Nanobody substitutions against a Megamimivirinae ankyrin repeat protein

The site on this Megamimivirinae ankyrin repeat protein mixes oily and acidic chemistry. Aliphatic and aromatic side chains from helix and strand lie among aspartates and glutamates, so a binder must cover nonpolar surface while leaving nearby carboxylates with water or polar partners.

The target sequence, possibly a single domain, was: MSQIEIYYYQRKNTDCEIYSFIYSLKHYVKIYSYVTNEKLCDQYVIEHLDDVFKRFNNDDNPLYQKDLQKKVKKYHTHTSMSVDDIIKIDDMYFLVTDFGFEVIDLDKFEY

The starting binder was a 121-residue nanobody: QVQLQESGGGVVGPGGSLRLACAFSGRTLSIASIAWFRQTPGEERDFVAAIWGLTGSTSYGDFVEGRFTITRDNAKNTVNLQMNFLKPEDTADYYCAARGYRFSGEPYDYWGQGTQVTVSS

Predicted starting complex, target first:
């Protein structure tokens, strides 16, 4: 089983430099989480990242549920997954980019 | 986004060894896996070896038969292919390729220019 957590960027002072934003989860809200049936590794990580991005950008997005929309409003964030959001798979953090995903360097990451 | 450059090719006698290197640059944090392929003129590319950056998992083509070893040096942003016990059948252009964290329908999106390995009697 793999632990999945989804972090959305909170849009405060978004004119700040992107890499200071990458180094701190304090600019993020954990908007959703779940556990997979099987452990994800190698190509299955790639497939899962793609599935998550598609799911959180179509009508099946779980954040459209009434209770989760209240959370979206409470934290002043967004519904559709966007660039600069983060998908965490187990101990790996993946930044959403224009062309896919990038691994976030944990040595530079502030908790 | 990602650039790849092979080096280390050359001419060697049967039973000899060569070490190929694949230097990668650009958006390197987007790279999930790097692989080696080889090709002779008029033939399809043959898979040689692959390594996954996060797990270190490796795989090899059947013809390798334990003779080659793929390794990654994260500090230098290189992937190396140690080739031992070379045979004339190993003569080919060797290419490195990269697979990103992006589902694109093709497993490898970025390719180097290739380096020639010649095993001559």
């Amino acid at each position: 089983m793999s632990q999945i957590e989804i972090y959305y960027y909170q849009r405060k002072n978004t004119d700040c430099e992107i890499y200071s934003f990458i180094y701190s989860l304090k600019h993020y809200v954990k908007i959703y989480s779940y556990v997979t049936n099987e452990k994800l590794c190698d190509q299955y990580v790639i497939e899962h990242l793609d599935d998550v991005f598609k799911r959180f950008n179509n009508d099946d997005n779980p954040l459209y549920q009434k209770d989760l929309q209240k959370k979206v409003k409470k934290y002043h964030t967004h519904t559709s997954m966007s660039v600069d959001d983060i998908i965490k798979i187990d101990d790996m953090y993946f930044l959403v980019t224009d062309f896919g995903f990038e691994v976030i360097d944990l040595d530079k990451f502030e908790y | 986004q990602v650039q790849l450059q092979e080096s280390g090719g050359g001419v060697v006698g049967p039973g000899g060894s060569l070490r190929l290197a694949c230097a990668f640059s650009g958006r390197t944090l987007s790279i999930a896996s790097i692989a080696w392929f080889r090709q002779t003129p008029g033939e399809e590319r043959d898979f040689v070896a692959a390594i996954w950056g996060l797990t270190g998992s490796t795989s090899y083509g059947d013809f390798v038969e334990g003779r080659f070893t793929i390794t990654r040096d994260n500090a230098k942003n290189t992937v190396n292919l140690q080739m031992n016990f070379l045979k004339p059948e190993d003569t080919a252009d060797y290419y490195c390729a990269a697979r990103g964290y992006r589902f694109s329908g093709e497993p490898y999106d970025y390719w180097g220019q290739g380096t020639q390995v010649t095993v001559s009697s």

Numbering runs sequentially along each chain, without an antibody scheme. All structures and changes in binding described here were computed, and none was measured.

In the starting model, binder Y101 in CDR3 lay against target I46, L49, F94, F101 and V103, and its backbone hydrogen-bonded to that of target F101. Binder A32, W52 and R99 also met target I46, while binder L54 covered target M92, F94 and V103. Binder T55 and S57 hydrogen-bonded to target D42, and binder R27 formed a salt bridge with target E102. Each variant substituted binder residues in the running best and was compared with it.

Y101D was predicted to weaken binding severely. The variant had no reliable docked structure, so its contacts could not be read. Aspartate replaced a broad ring with a short, charged group, which probably could neither cover the target's hydrophobic patch nor afford to shed water there.

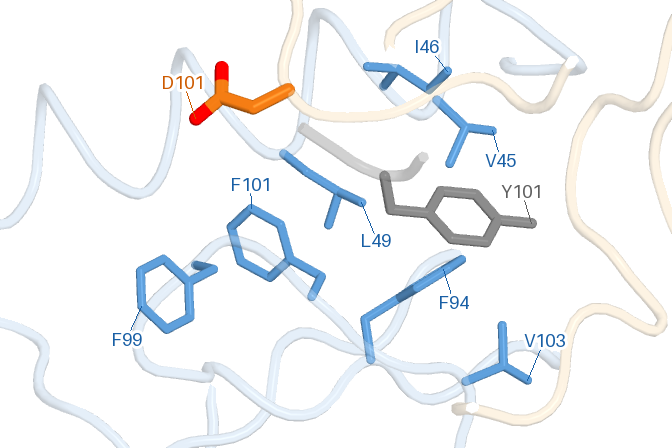
Y101D is overlaid on the earlier pose near target I46, L49, F94 and F101, with the old side chain gray, the new one orange and target residues blue. Dashes in these pictures mark polar contacts in a single prediction; the text follows the consensus of the predictions, so the two can differ.

W52R + G100H + Y101F also brought a large predicted loss, with no dependable pose. Binder W52 in CDR2 had rested on target D42, Q43 and I46, and binder G100 had only grazed I46. Arginine gave up the indole surface, histidine added bulk, and phenylalanine removed a hydroxyl. Any of these could have been responsible.

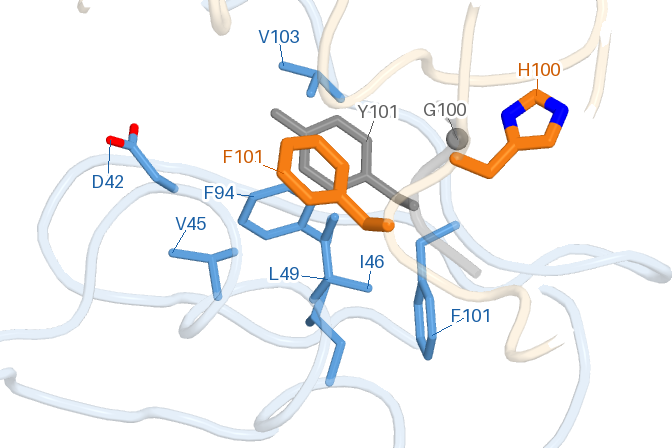
Y101F and G100H are overlaid on the earlier pose among target I46, L49, F94 and F101.

A32S, in CDR1, was predicted to weaken binding greatly. The alanine methyl had touched target I46, and the serine variant could not be placed with confidence. A single added hydroxyl separated the two, suggesting that this spot tolerated little extra bulk or polarity.

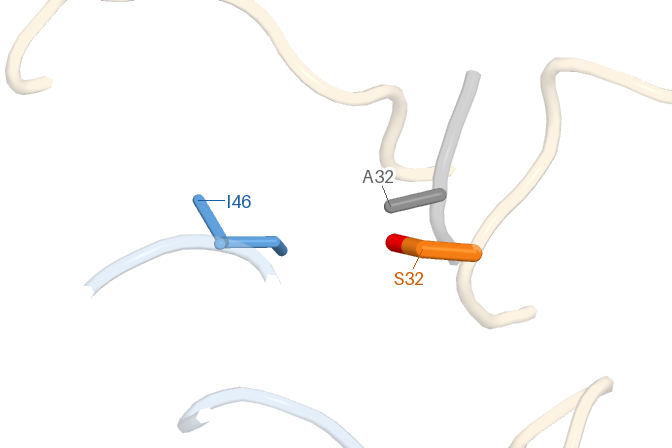
A32S is shown beside target I46.

For L29I + A32K + Y101V, predicted binding fell sharply, and no trustworthy complex emerged. Binder L29 in CDR1 had made a backbone hydrogen bond to target V103, which isoleucine could in principle keep. Lysine brought length and charge to the contact with target I46, and valine offered far less surface than tyrosine, but the effects could not be separated.

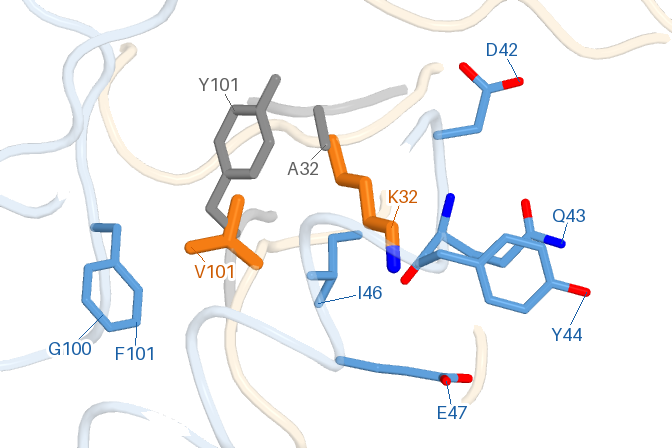
Y101V and A32K are overlaid on the earlier pose near target D42, I46 and F101.

L29A + R102N was predicted to strengthen binding and became the running best. Binder A29 kept the backbone bond to target V103 and now rested against target E102. In CDR3, binder N102 only brushed target I46, F99 and G100, as arginine had, while binder F103 gained contact with target F99. The smaller residue at 29 may have let CDR1 settle closer, though neither substitution was tested alone.

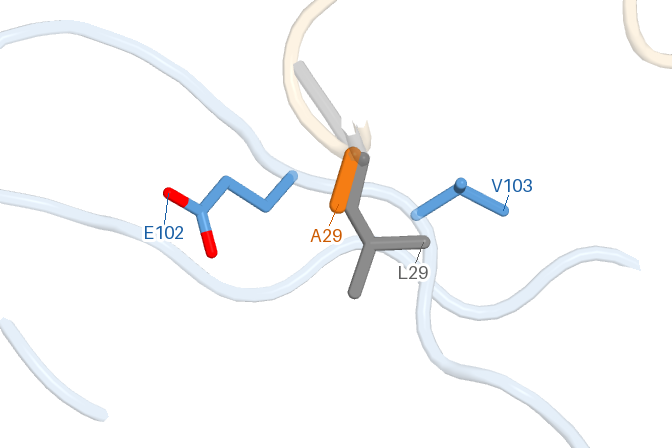
L29A is shown with target E102 and V103.

With Y101S, the prediction was much weaker binding and an unresolved pose. Serine retained a hydroxyl but lacked the ring that had spanned target I46, L49, F94 and F101. Since serine is neutral, the earlier loss with aspartate probably reflected missing surface as well as added charge.

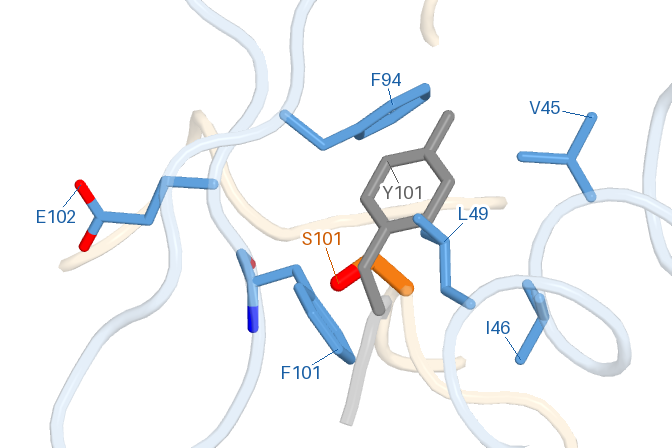
Y101S is overlaid on the earlier pose near target I46, L49, F94 and F101.

S30Y + Y101L + F103I was predicted to weaken binding heavily, leaving no credible pose. Binder S30 had skimmed target F101 and E102, where tyrosine might crowd. Binder F103 had by now lain against target F53, F99, G100 and F101. Both CDR3 rings became aliphatic at once, so leucine's suitability at 101 remained uncertain.

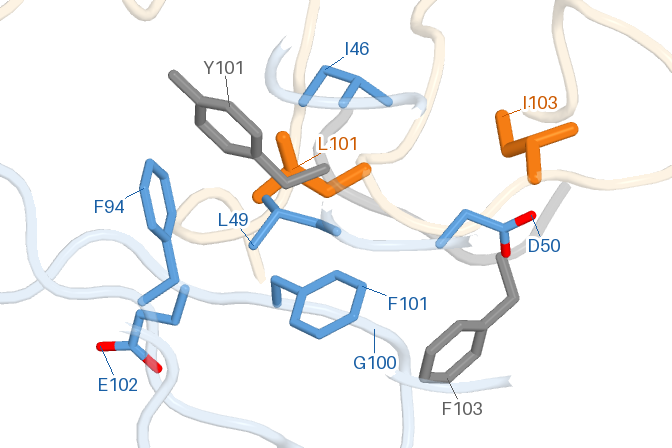
Y101L and F103I are shown with target I46, L49, D50, F94 and F101.

S57N improved predicted binding and was carried forward. Serine at this CDR2 position had hydrogen-bonded to target D42; asparagine kept a hydrogen bond and also pressed against that residue. Its larger amide probably fitted more closely while still supplying a donor to the carboxylate.

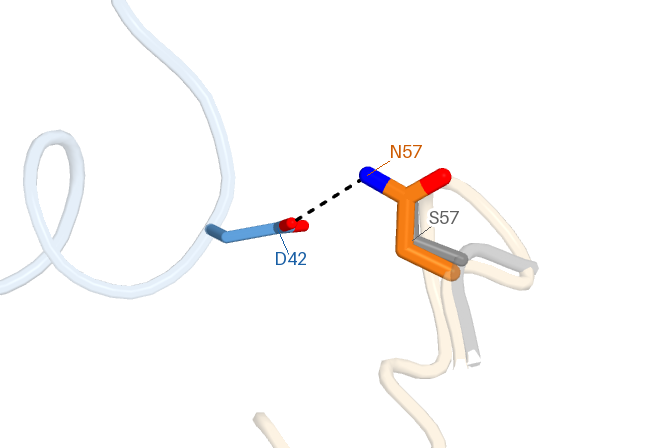
S57N is shown beside target D42.

R27K + N102L was predicted to weaken binding. In the running best, binder R27 in CDR1 paired with target D98 and E102 and touched target F99, whereas lysine retained only E102. Binder L102 gained a firmer contact with target F99, and binder F103 added contact with target D98 and a backbone bond to F99. Losing arginine's broader charged group may have outweighed these gains, though leucine could have contributed to the loss.

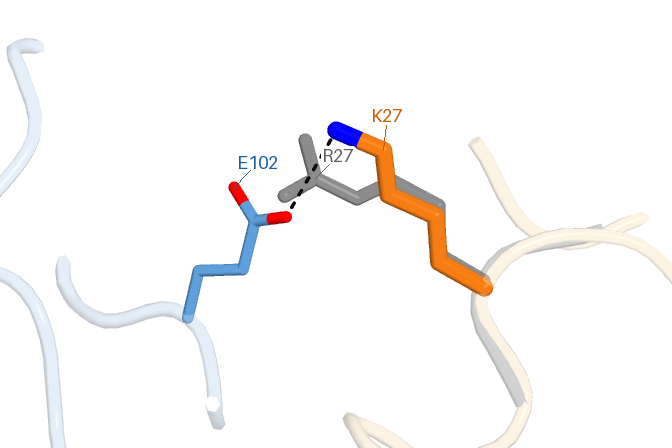
R27K is shown beside target E102, with the old binder overlaid on the new pose.

G100S + N102R + F103I was predicted to strengthen binding, and the running best took on all three substitutions. Binder S100 grazed target I46 as glycine had, and the restored R102 made only glancing contacts. Binder I103 lay on target I46 and D50, away from the aromatic residues that phenylalanine had met. Added nonpolar cover on I46 was a plausible benefit, but it was not isolated. Isoleucine at 103 was evidently acceptable in this setting, despite its part in an earlier loss.

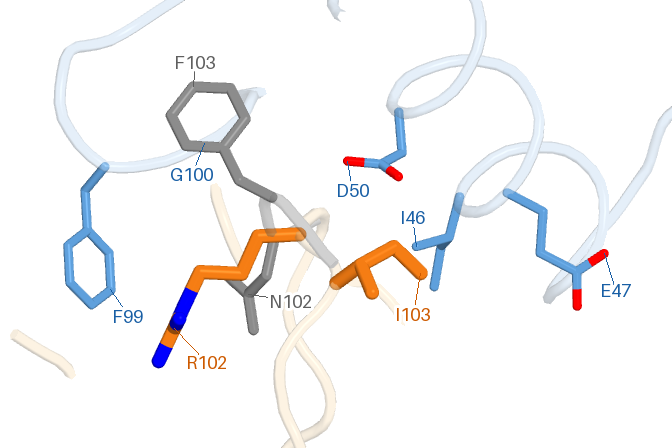
F103I and N102R are shown near target I46, D50 and F99, with the old binder overlaid on the new pose.

A steep drop in predicted binding followed A32D + R99G + I103P, which yielded no reliable complex. All three original binder residues had touched target I46. Aspartate brought charge to that nonpolar surface, glycine removed a side chain, and proline constrained the CDR3 backbone, each a possible cause.

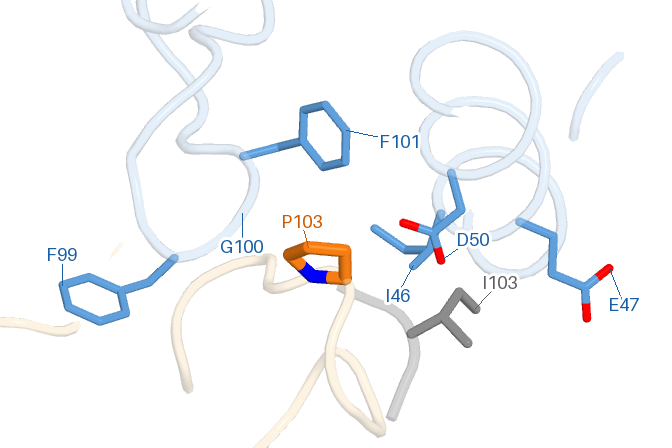
I103P is shown near target I46, D50 and F99.

Y101R was predicted to make binding far weaker, again without a settled pose. Tyrosine's contacts now included target V45 alongside I46, L49, F94, F101 and V103. Arginine had length, and a charge complementary to the target's acids, but this particular patch was hydrophobic. Together with the aspartate and serine results, this pointed to a need for broad, uncharged surface.

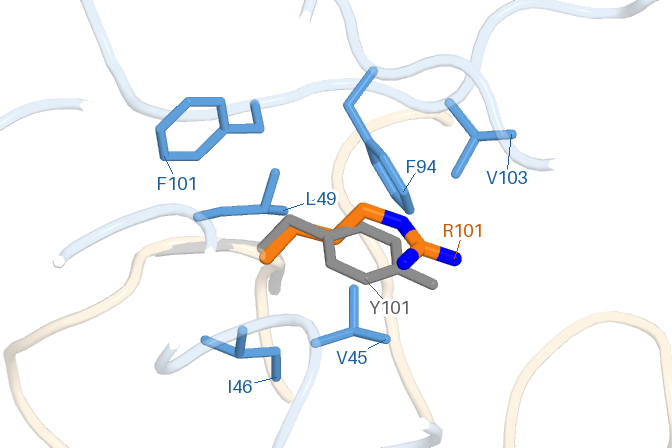
Y101R is overlaid on the earlier pose among target V45, I46, L49, F94, F101 and V103.

L54D + R99G likewise weakened predicted binding by a wide margin, and its placement was uncertain. Binder L54 in CDR2 had covered target M92, F94 and V103, poor surroundings for a carboxylate. Glycine at 99 also removed a side chain that had met target I46, so aspartate could not be blamed alone.

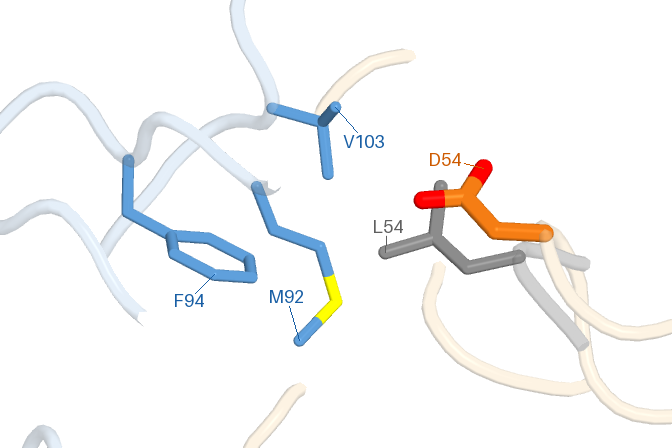
L54D is overlaid on the earlier pose beside target M92, F94 and V103.

L54I + R99Q left predicted binding essentially unchanged and was not kept. Binder I54 still met target M92 and F94, but both it and binder Y101 lost target V103. Binder Q99 maintained contact with target I46 and added a hydrogen bond to target Q43. The gain may have offset the losses, and a positive charge at 99 appeared dispensable.

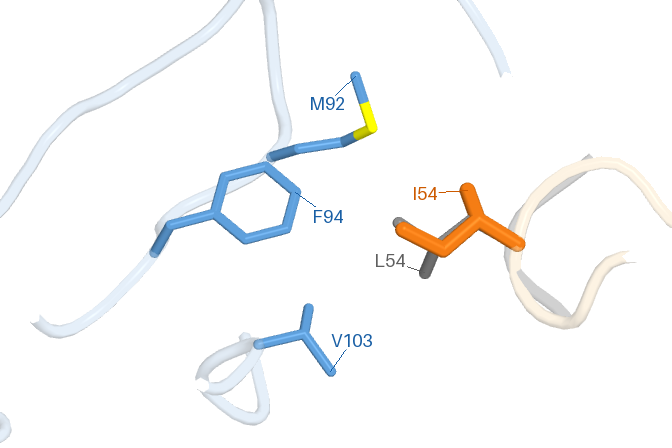
L54I is shown with target M92, F94 and V103.

W52Y + Y110V was predicted to weaken binding greatly. Binder Y52 retained target D42 but lost Q43 and I46, and binder I103 also lost I46. Binder position 110 had no lasting target contact before or after. The smaller ring at 52 was the more direct explanation, although valine might have altered the support for CDR3.

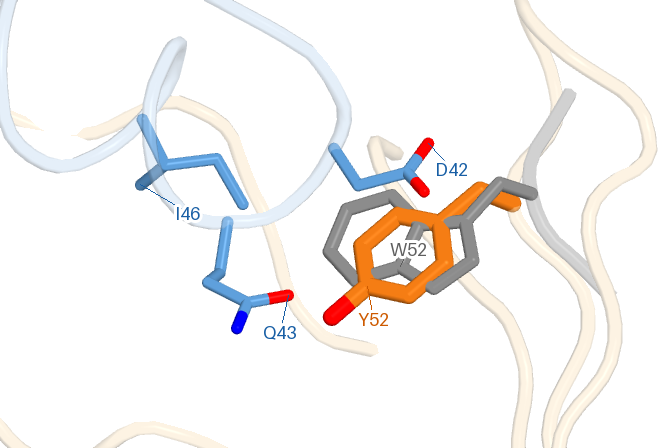
W52Y is shown with target D42, Q43 and I46.

Predicted binding was also far weaker for A29N + A32Y, which could not be docked convincingly. Binder A29 had sat against target E102 and bonded to the V103 backbone, while binder A32 had met target I46. Both substitutions enlarged small residues, and crowding at 32 would fit the losses seen with every other replacement there.

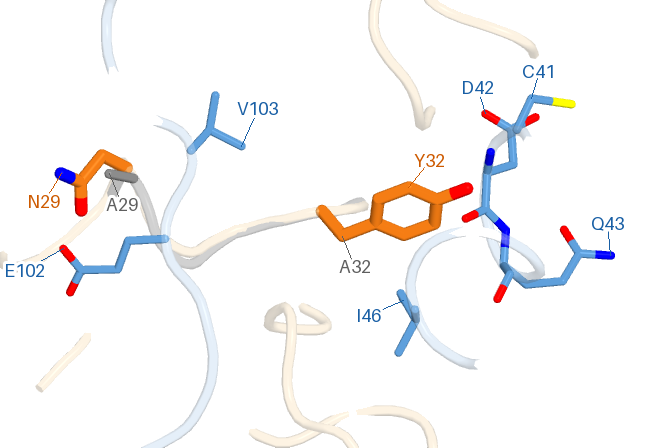
A29N and A32Y are overlaid on the earlier pose near target I46, E102 and V103.

The best design overall carried L29A + S57N + G100S + F103I, with position 102 back at arginine. It was predicted to bind far more strongly than the start, with moderate confidence in the modelled interface.

Its sequence was: QVQLQESGGGVVGPGGSLRLACAFSGRTASIASIAWFRQTPGEERDFVAAIWGLTGNTSYGDFVEGRFTITRDNAKNTVNLQMNFLKPEDTADYYCAARSYRISGEPYDYWGQGTQVTVSS

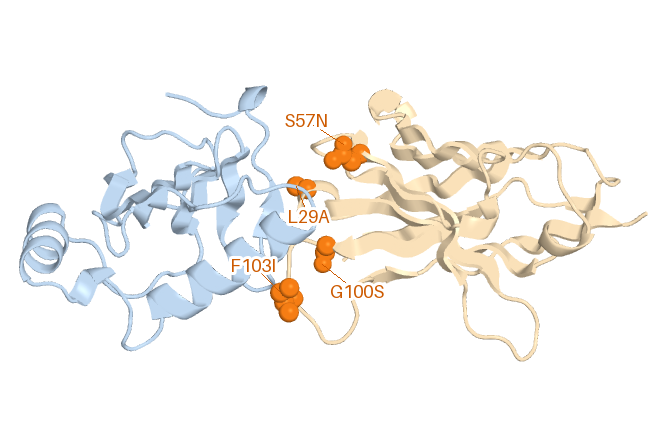
The final complex is shown with the target pale blue, the binder pale orange and side chains that differ from the start as orange spheres.

The predictions favored thorough nonpolar coverage of target I46 and the neighboring patch around L49, F94, F101 and V103. On the binder, that meant tyrosine at 101 and alanine at 32, the best-supported preferences, with tryptophan at 52, a branched aliphatic residue at 54 and isoleucine at 103 supported through combined substitutions. Position 99 accepted arginine or glutamine against target I46. At the acidic rim, the predictions favored hydrogen-bond donors at binder 55 and 57 for target D42, particularly asparagine at 57, and probably arginine at 27 for target E102. Alanine at binder 29 was compatible with the backbone bond to target V103, which persisted along with the one between binder Y101 and target F101. They disfavored small polar or charged residues at binder 101, anything larger or more polar than alanine at 32 and, less certainly, a carboxylate at 54 or glycine at 99.